Biochemist: The target is RsfS, the ribosomal silencing factor, from a Chloroflexota bacterium, and the binder is a nanobody.

Target sequence: MSTNSELNNSDLLLNANIDIAHNAVDILADRQVSDIVLLDLTELSAFADYFVIGTVDNIRQARAVIDSIQKNLQINGTRIRPEGDPESGWVLMDTQDGLIIHLFSLDTRYHYDLEGLWSHGKEIVRVQ

Starting nanobody: QVQLQESGGGLVQAGGSLRLSCAASGTTISNRVMGWYRQAPGKQREWVAGINSYGNTEYADFVKGRFTISRDNAKNTVFLQMNSLKPEDTAVYYCNRGLYGGKGSDGPWGKGTQVTVSS

Computed backbone of the complex, before any changes:
């Protein structure tokens, strides 16, 4: 590989993508989200680069996480638009930069089993 | 203002080929999930192909094996190589950011590029 002085802008932006994914893990962990997983889908999906998946215990926690994600991961005026709602047990946040954040209740997480669906994806991080 | 400009369409006989380009201005698309979509008269816009930031691709069944999506991050551009074209491929073709689930972003959409395939 060439020296760091030869990296182009697209390589720097892709490095920022994984950094954003790690920041999301940290935000979830700071909010006591359980069983946080960062999955690498870069070789498996055309719809996403990374998933961050975590379990929330209640609606209040889910809303606090949503607020923290919107405050700390929104860049350049682009708003992260949550889909679903905490009452349904599944909130999806698409950052539009290839990272998808999934917040589940425990029952809903077990039911949909996104980790099983994407079992060929590399698990980069798991935080209990 | 963010704008997406599609080009490369035209009139072609069945069995022919075209290469579409999607260039963005006012934003960088090299670190984004992107897709190609098409809309025929009287039909809803439909997803054709997608590519993640790292170059991994997927295709709608009706184009699999005939179309190839690619990207050149240095040029901030996404391409659609269309081979073995059929009259049913006639449509306006659009690029946009790909959202999870194969949806395009709510906007902005470009004007698209017309592809017309004659018998």
């Amino acid at each position: 590989m060439s020296t760091n002085s030869e990296l182009n802008n697209s390589d720097l932006l892709l490095n920022a993508n994984i950094d954003i994914a790690h920041n999301a893990v940290d935000i979830l962990a700071d909010r006591q989200v359980s069983d946080i997983v960062l999955l690498d889908l870069t070789e498996l999906s055309a719809f996403a680069d990374y998933f961050v998946i975590g379990t929330v215990d209640n609606i209040r926690q889910a809303r606090a996480v949503i607020d923290s994600i919107q405050k700390n991961l929104q860049i350049n005026g682009t708003r992260i638009r949550p889909e679903g709602d905490p009452e349904s047990g599944w909130v999806l946040m698409d950052t539009q930069d290839g990272l998808i954040i999934h917040l589940f209740s425990l029952d809903t997480r077990y039911h949909y089993d996104l980790e099983g669906l994407w079992s060929h994806g590399k698990e980069i991080v798991r935080v209990q | 203002q963010v704008q997406l400009q599609e080009s490369g369409g035209g009139l072609v006989q069945a069995g022919g080929s075209l290469r579409l380009s999607c260039a963005a201005s006012g934003t960088t698309i090299s670190n984004r999930v992107m897709g190609w979509y098409r809309q025929a008269p009287g039909k809803q816009r439909e997803w054709v192909a997608g590519i993640n930031s790292y170059g991994n691709t997927e295709y709608a069944d009706f184009v699999k094996g005939r179309f190839t999506i690619s990207r050149d991050n240095a040029k901030n551009t996404v391409f659609l190589q269309m081979n073995s074209l059929k009259p049913e491929d006639t449509a306006v073709y659009y690029c946009n950011r790909g959202l999870y689930g194969g949806k395009g972003s709510d906007g902005p959409w470009g004007k698209g590029t017309q592809v017309t395939v004659s018998s």

Where does the nanobody sit?

Structural biologist: All structures and outcomes here come from computation, with nothing measured. Numbering runs sequentially along each chain, without an antibody scheme. CDR1 meets the target's helix around Leu13 and its loop at Gln96 and Asp97. CDR2 follows the target's loop from Thr42 to Asp49, while CDR3 reaches Phe51, Leu92 and Ile100 on its strands. Each mutant is compared with the parent sequence, meaning the best design so far.

Biochemist: Take leucine in place of Ser30 in CDR1, with tyrosine in place of Ser53 in CDR2. Does that raise, lower or preserve binding?

Structural biologist: It lowers predicted binding sharply. Ser30 grazes the target's helix, and Ser53 hydrogen-bonds to the target's Asp49 through both backbone and side chain. The mutant has no reliable placement. A bulky ring may not fit where the small hydroxyl does, but either edit could be responsible.

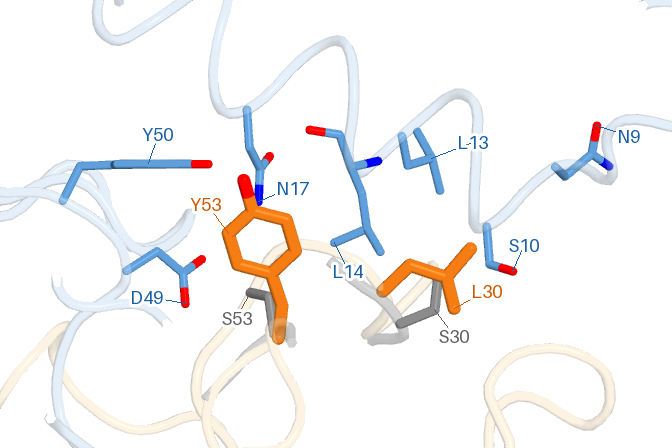
Tyrosine in place of Ser53 and leucine in place of Ser30, overlaid on the parent's pose near the target's Leu13 and Asp49, with old side chains gray, new ones orange and target residues blue. Here and below, any dashes link polar atoms that lie close in one sampled model; the text goes by what most predictions agree on, which may be fewer bonds.

Biochemist: How does methionine in place of Tyr54, in CDR2, alter recognition?

Structural biologist: Predicted recognition worsens greatly. Tyr54 lies against the target's Leu14, Thr42, Asp49 and Tyr50, and hydrogen-bonds to Tyr50 and the Leu14 backbone. Methionine offers neither a flat ring nor a hydroxyl, which probably explains why no convincing complex emerges.

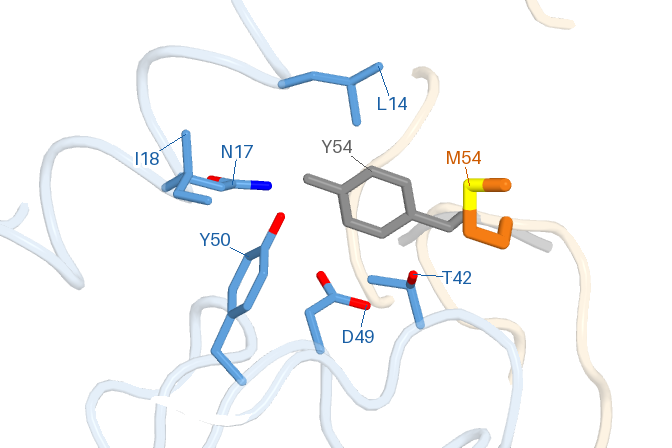
Methionine in place of Tyr54, with the target's Leu14, Thr42, Asp49 and Tyr50.

Biochemist: With aspartate in place of Glu58 in CDR2 and arginine in place of Leu99 in CDR3, is binding tighter or looser?

Structural biologist: Tighter, by prediction. Leu99 only brushes the target's Phe47, Asp94 and Gln96, whereas arginine forms a salt bridge with its Glu83. The shorter Asp58 gives up packing on the target's Phe47 and just reaches Ala46. A positive charge on this acidic surface plausibly drives the gain, though the edits are not separated. Both enter the parent sequence.

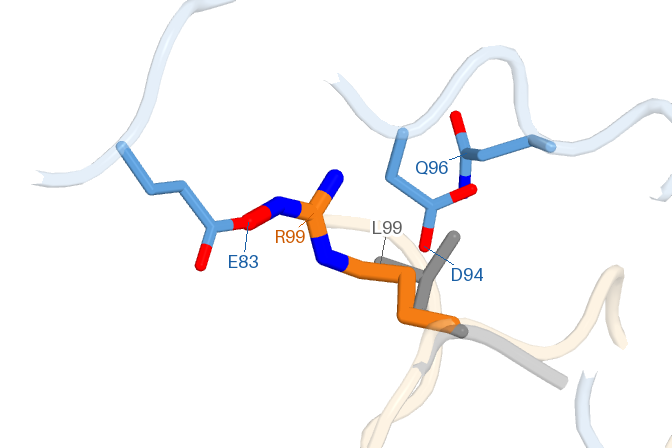
Arginine in place of Leu99, with the target's Glu83, Asp94 and Gln96.

Biochemist: What do valine in place of Ile51 and leucine in place of Tyr54, both in CDR2, do to binding?

Structural biologist: They lower it steeply in the prediction, leaving no dependable pose. Ile51 hardly contacts the target, at Ala46, so I suspect the loss of Tyr54's ring and its hydrogen bond to the target's Tyr50. As with methionine, hydrophobicity alone seems insufficient.

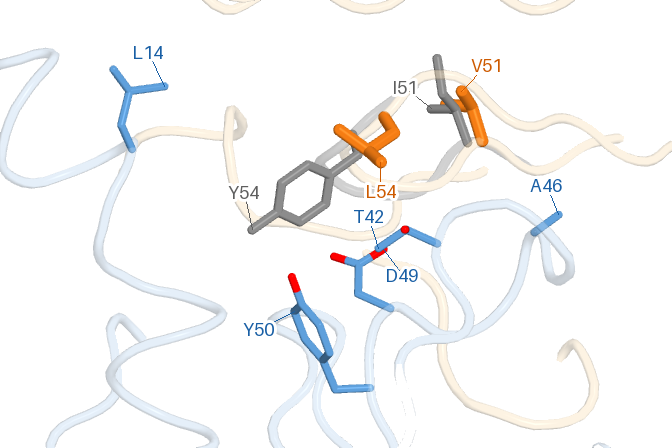
Leucine in place of Tyr54 and valine in place of Ile51, with the target's Leu14, Ala46 and Tyr50.

Biochemist: How does recognition respond to tyrosine in place of Val33 in CDR1 and phenylalanine in place of Gly102 in CDR3?

Structural biologist: It is predicted to become far worse. Val33 rests against the target's Phe47, which Gly102 also skims. Adding rings at both positions may crowd that residue, but the mutant's placement is too uncertain to tell.

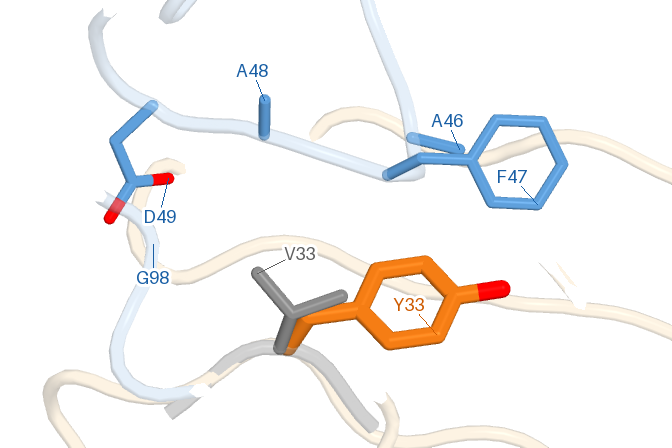
Tyrosine in place of Val33, overlaid on the parent's pose near the target's Phe47, Ala48 and Gly98.

Biochemist: Is the grip tighter or looser with tyrosine in place of Arg32 in CDR1 and glycine in place of Asn56 in CDR2?

Structural biologist: Much looser, as modelled, with no trustworthy pose. Tyrosine cannot make Arg32's salt bridge to the target's Asp97. Glycine has no side chain to replace Asn56, which touches the target's Glu43 and hydrogen-bonds to its Ser45 backbone. Either loss could matter.

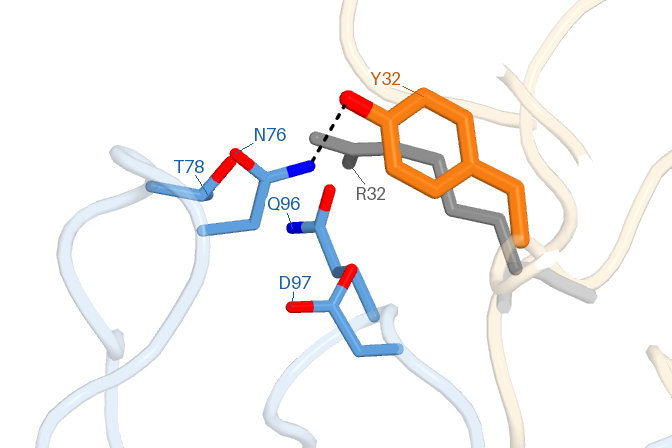
Tyrosine in place of Arg32, with the target's Gln96 and Asp97.

Biochemist: Does phenylalanine in place of Asn56 raise, lower or preserve binding?

Structural biologist: It raises predicted binding. The hydrogen bond to the target's Ser45 goes, but the ring lies along Glu43, Leu44, Ser45 and Ala46. Covering that loop apparently outweighs both the lost bond and the loss of packing between the binder's Thr28 and the target's Leu13. Phe56 joins the parent sequence.

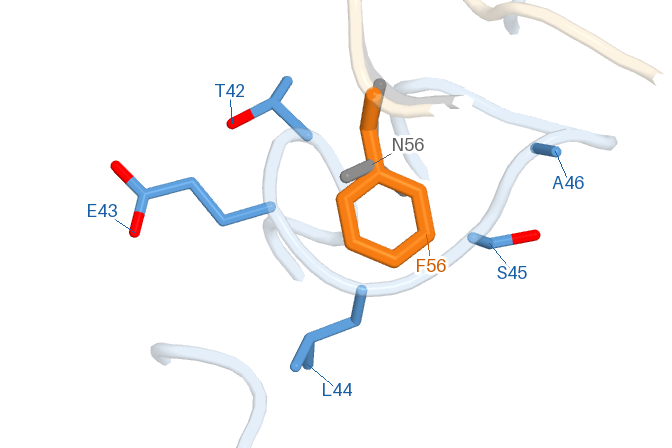
Phenylalanine in place of Asn56, with the target's loop from Thr42 to Ala46.

Biochemist: And how does serine in place of Phe56 alter recognition?

Structural biologist: Recognition worsens in the prediction. Serine hydrogen-bonds to the target's Thr42 backbone and still meets Glu43, but no longer packs along Leu44 to Ala46. Again, broad coverage seems worth more here than a hydrogen bond.

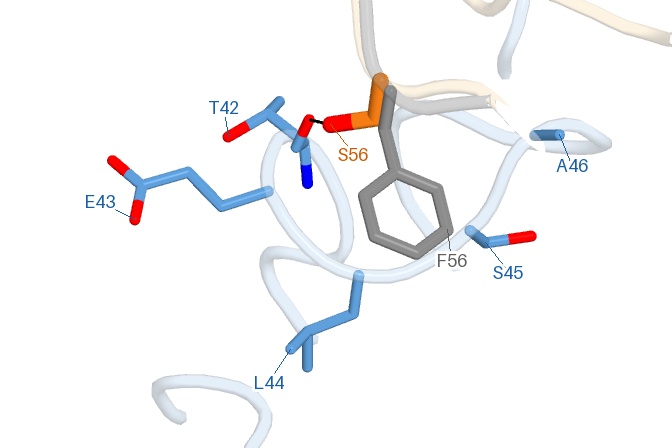
Serine in place of Phe56, with the target's loop from Thr42 to Ala46.

Biochemist: Does valine in place of Asp58, in CDR2, bind more tightly or more loosely?

Structural biologist: Far more loosely, by prediction, and without a credible pose. Asp58 makes only glancing contact with the target's Ala46, so the contacts do not explain this. Both glutamate and aspartate are tolerated, which hints that charge or polarity matters here.

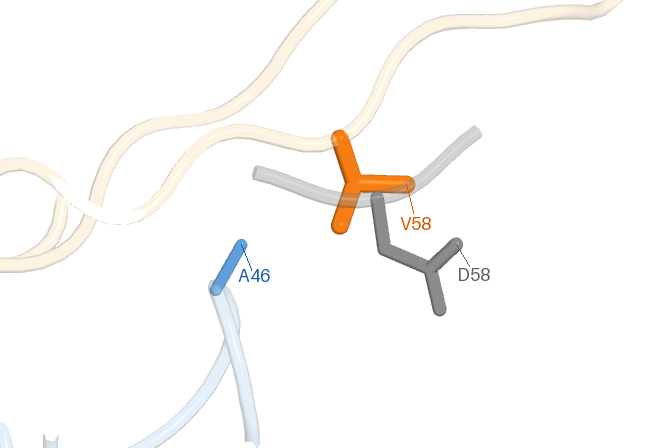
Valine in place of Asp58, with the target's Ala46.

Biochemist: What happens to binding with asparagine in place of both Val33 and Phe56?

Structural biologist: Predicted binding drops a long way, and no pose is convincing. The mutant gives up Phe56's cover of the target's loop and puts a polar amide where Val33 meets the target's Phe47. Earlier parents dock with Asn56, so the edit at 33 probably contributes.

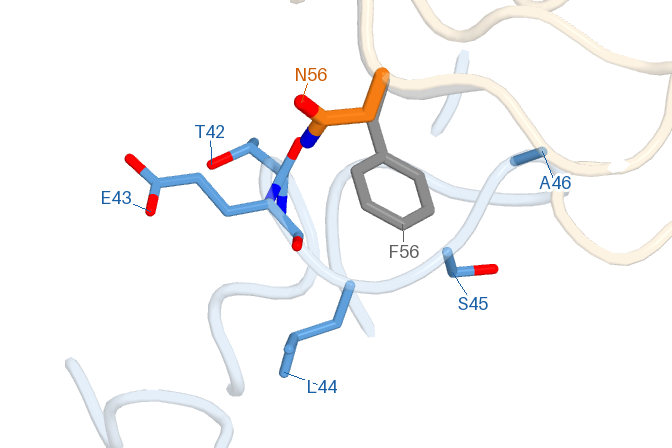
Asparagine in place of Phe56, overlaid on the parent's pose beside the target's Thr42 to Ala46.

Biochemist: How is recognition affected by glycine in place of Phe56 and proline in place of Lys103 in CDR3?

Structural biologist: It worsens severely in the model, with no settled placement. Glycine removes the ring from the target's Glu43 to Ala46 stretch. Proline removes Lys103's salt bridge to the target's Glu83 and may also reshape CDR3. I cannot divide the effect between them.

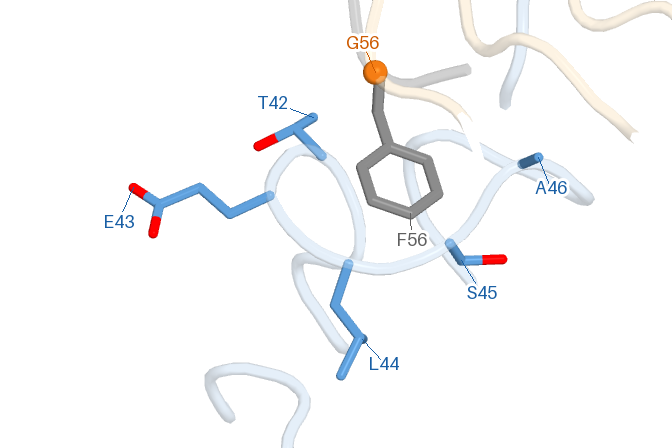
Glycine in place of Phe56, with the target's loop from Thr42 to Ala46.

Biochemist: Consider isoleucine in place of Gly50 in CDR2 and tryptophan in place of Tyr100 in CDR3. Tighter or looser?

Structural biologist: Much looser is the prediction, and the pose is unreliable. Tyr100 nestles against the target's Phe51, Leu92 and Ile100, with a backbone hydrogen bond to Asp94. Gly50 sits just within reach of the target's Ala46. Both edits add bulk, and either might overfill its space.

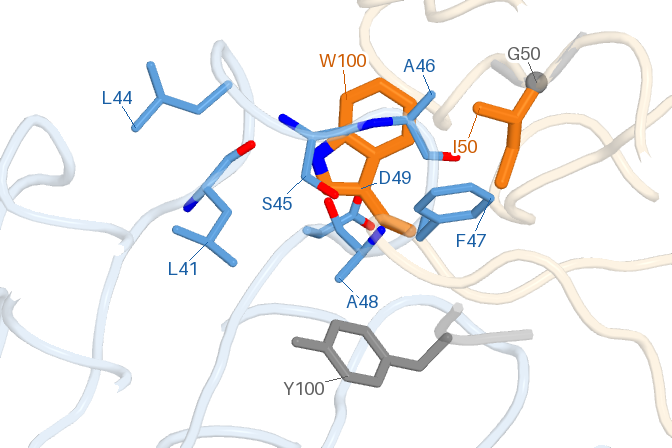
Tryptophan in place of Tyr100 and isoleucine in place of Gly50, overlaid on the parent's pose, with the target's Leu41 and Leu44 to Asp49.

Biochemist: Does asparagine in place of Gly102, in CDR3, raise, lower or preserve binding?

Structural biologist: It roughly preserves predicted binding. Glycine only skims the target's Phe47, and asparagine finds no lasting partner. The binder's Arg99 and Ser105 lose contact with the target's Gln96, apparently at little cost. The parent sequence keeps glycine.

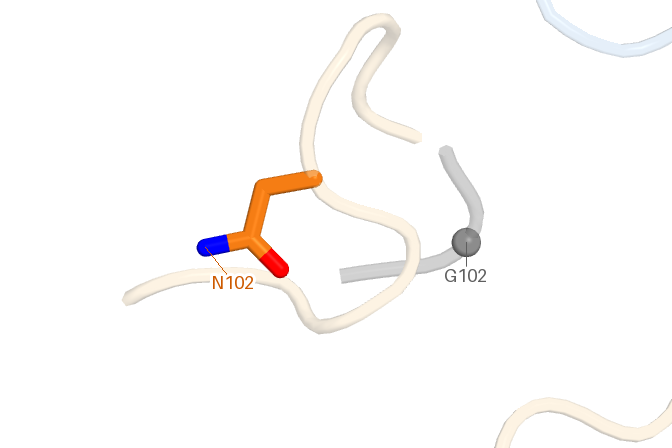
Asparagine in place of Gly102, with the parent overlaid on the mutant's pose and no target residue near enough to draw.

Biochemist: How do methionine in place of Asn31 and isoleucine in place of Val33, both in CDR1, alter recognition?

Structural biologist: Predicted recognition worsens. Asn31 lightly touches the target's Leu13, Asn17, Asn76 and Asp97, while Met31 makes a backbone hydrogen bond to Asn17. Ile33 keeps the target's Phe47 and adds Ala48 and Gly98. Those gains do not explain the decline; more contact need not mean a better fit.

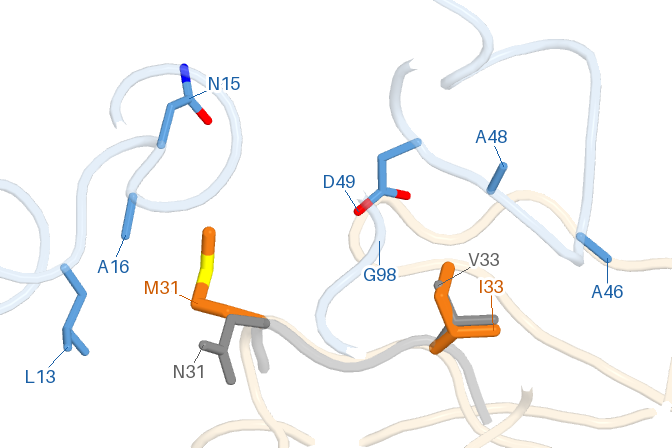
Isoleucine in place of Val33 and methionine in place of Asn31, with the target's Leu13, Ala48 and Gly98.

Biochemist: With proline in place of Ser30 and lysine in place of Arg32, both in CDR1, is binding tighter or looser?

Structural biologist: Tighter, as predicted. Proline settles against the target's Ser10 and Leu13, on the helix that serine only grazes. Lysine keeps the salt bridge to the target's Asp97 and also packs against it. The binder's Thr28 regains Leu13, and its Asn31 gains a hydrogen bond to the target's Asn17 as Ser53 loses one. Proline may steady the loop, but neither edit is isolated. Both are kept.

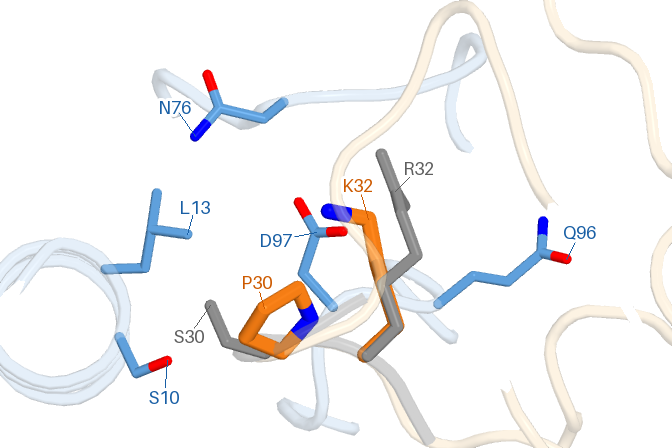
Lysine in place of Arg32 and proline in place of Ser30, with the target's Ser10, Leu13 and Asp97.

Biochemist: Which design is best overall?

Structural biologist: That mutant, which carries Pro30, Lys32, Phe56, Asp58 and Arg99. It is predicted to bind far better than the starting nanobody, though confidence in its interface is only moderate.

Final sequence: QVQLQESGGGLVQAGGSLRLSCAASGTTIPNKVMGWYRQAPGKQREWVAGINSYGFTDYADFVKGRFTISRDNAKNTVFLQMNSLKPEDTAVYYCNRGRYGGKGSDGPWGKGTQVTVSS

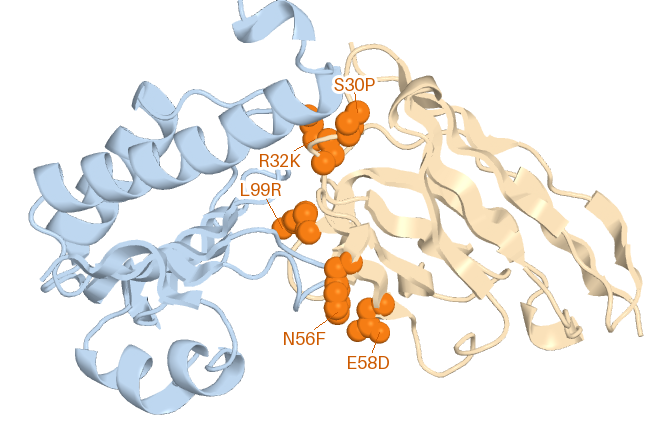
The whole final complex, with the target pale blue, the binder pale orange and side chains that differ from the start as orange spheres.

Biochemist: So what does this target want from a binder?

Structural biologist: The predictions favor aromatic side chains at binder positions 54 and 56: tyrosine between the target's Leu14 and Tyr50, and phenylalanine along its Glu43 to Ala46 loop. The best design also keeps Tyr100 on the hydrophobic strands, Val33 and the framework's Trp47 against the target's Phe47, and Asn52 and Ser53 hydrogen-bonded to the same target loop, with Pro30 on the helix.

They also favor positive charges facing the target's acids, with Lys32 at Asp97, and Arg99 and Lys103 at Glu83, although these assignments rest on paired edits.

The clearest things to avoid are an aliphatic side chain at binder position 54, a small one at 56 and valine at 58. Extra bulk at 33, 50, 53 or 100 also looks risky, though it appears only alongside other edits.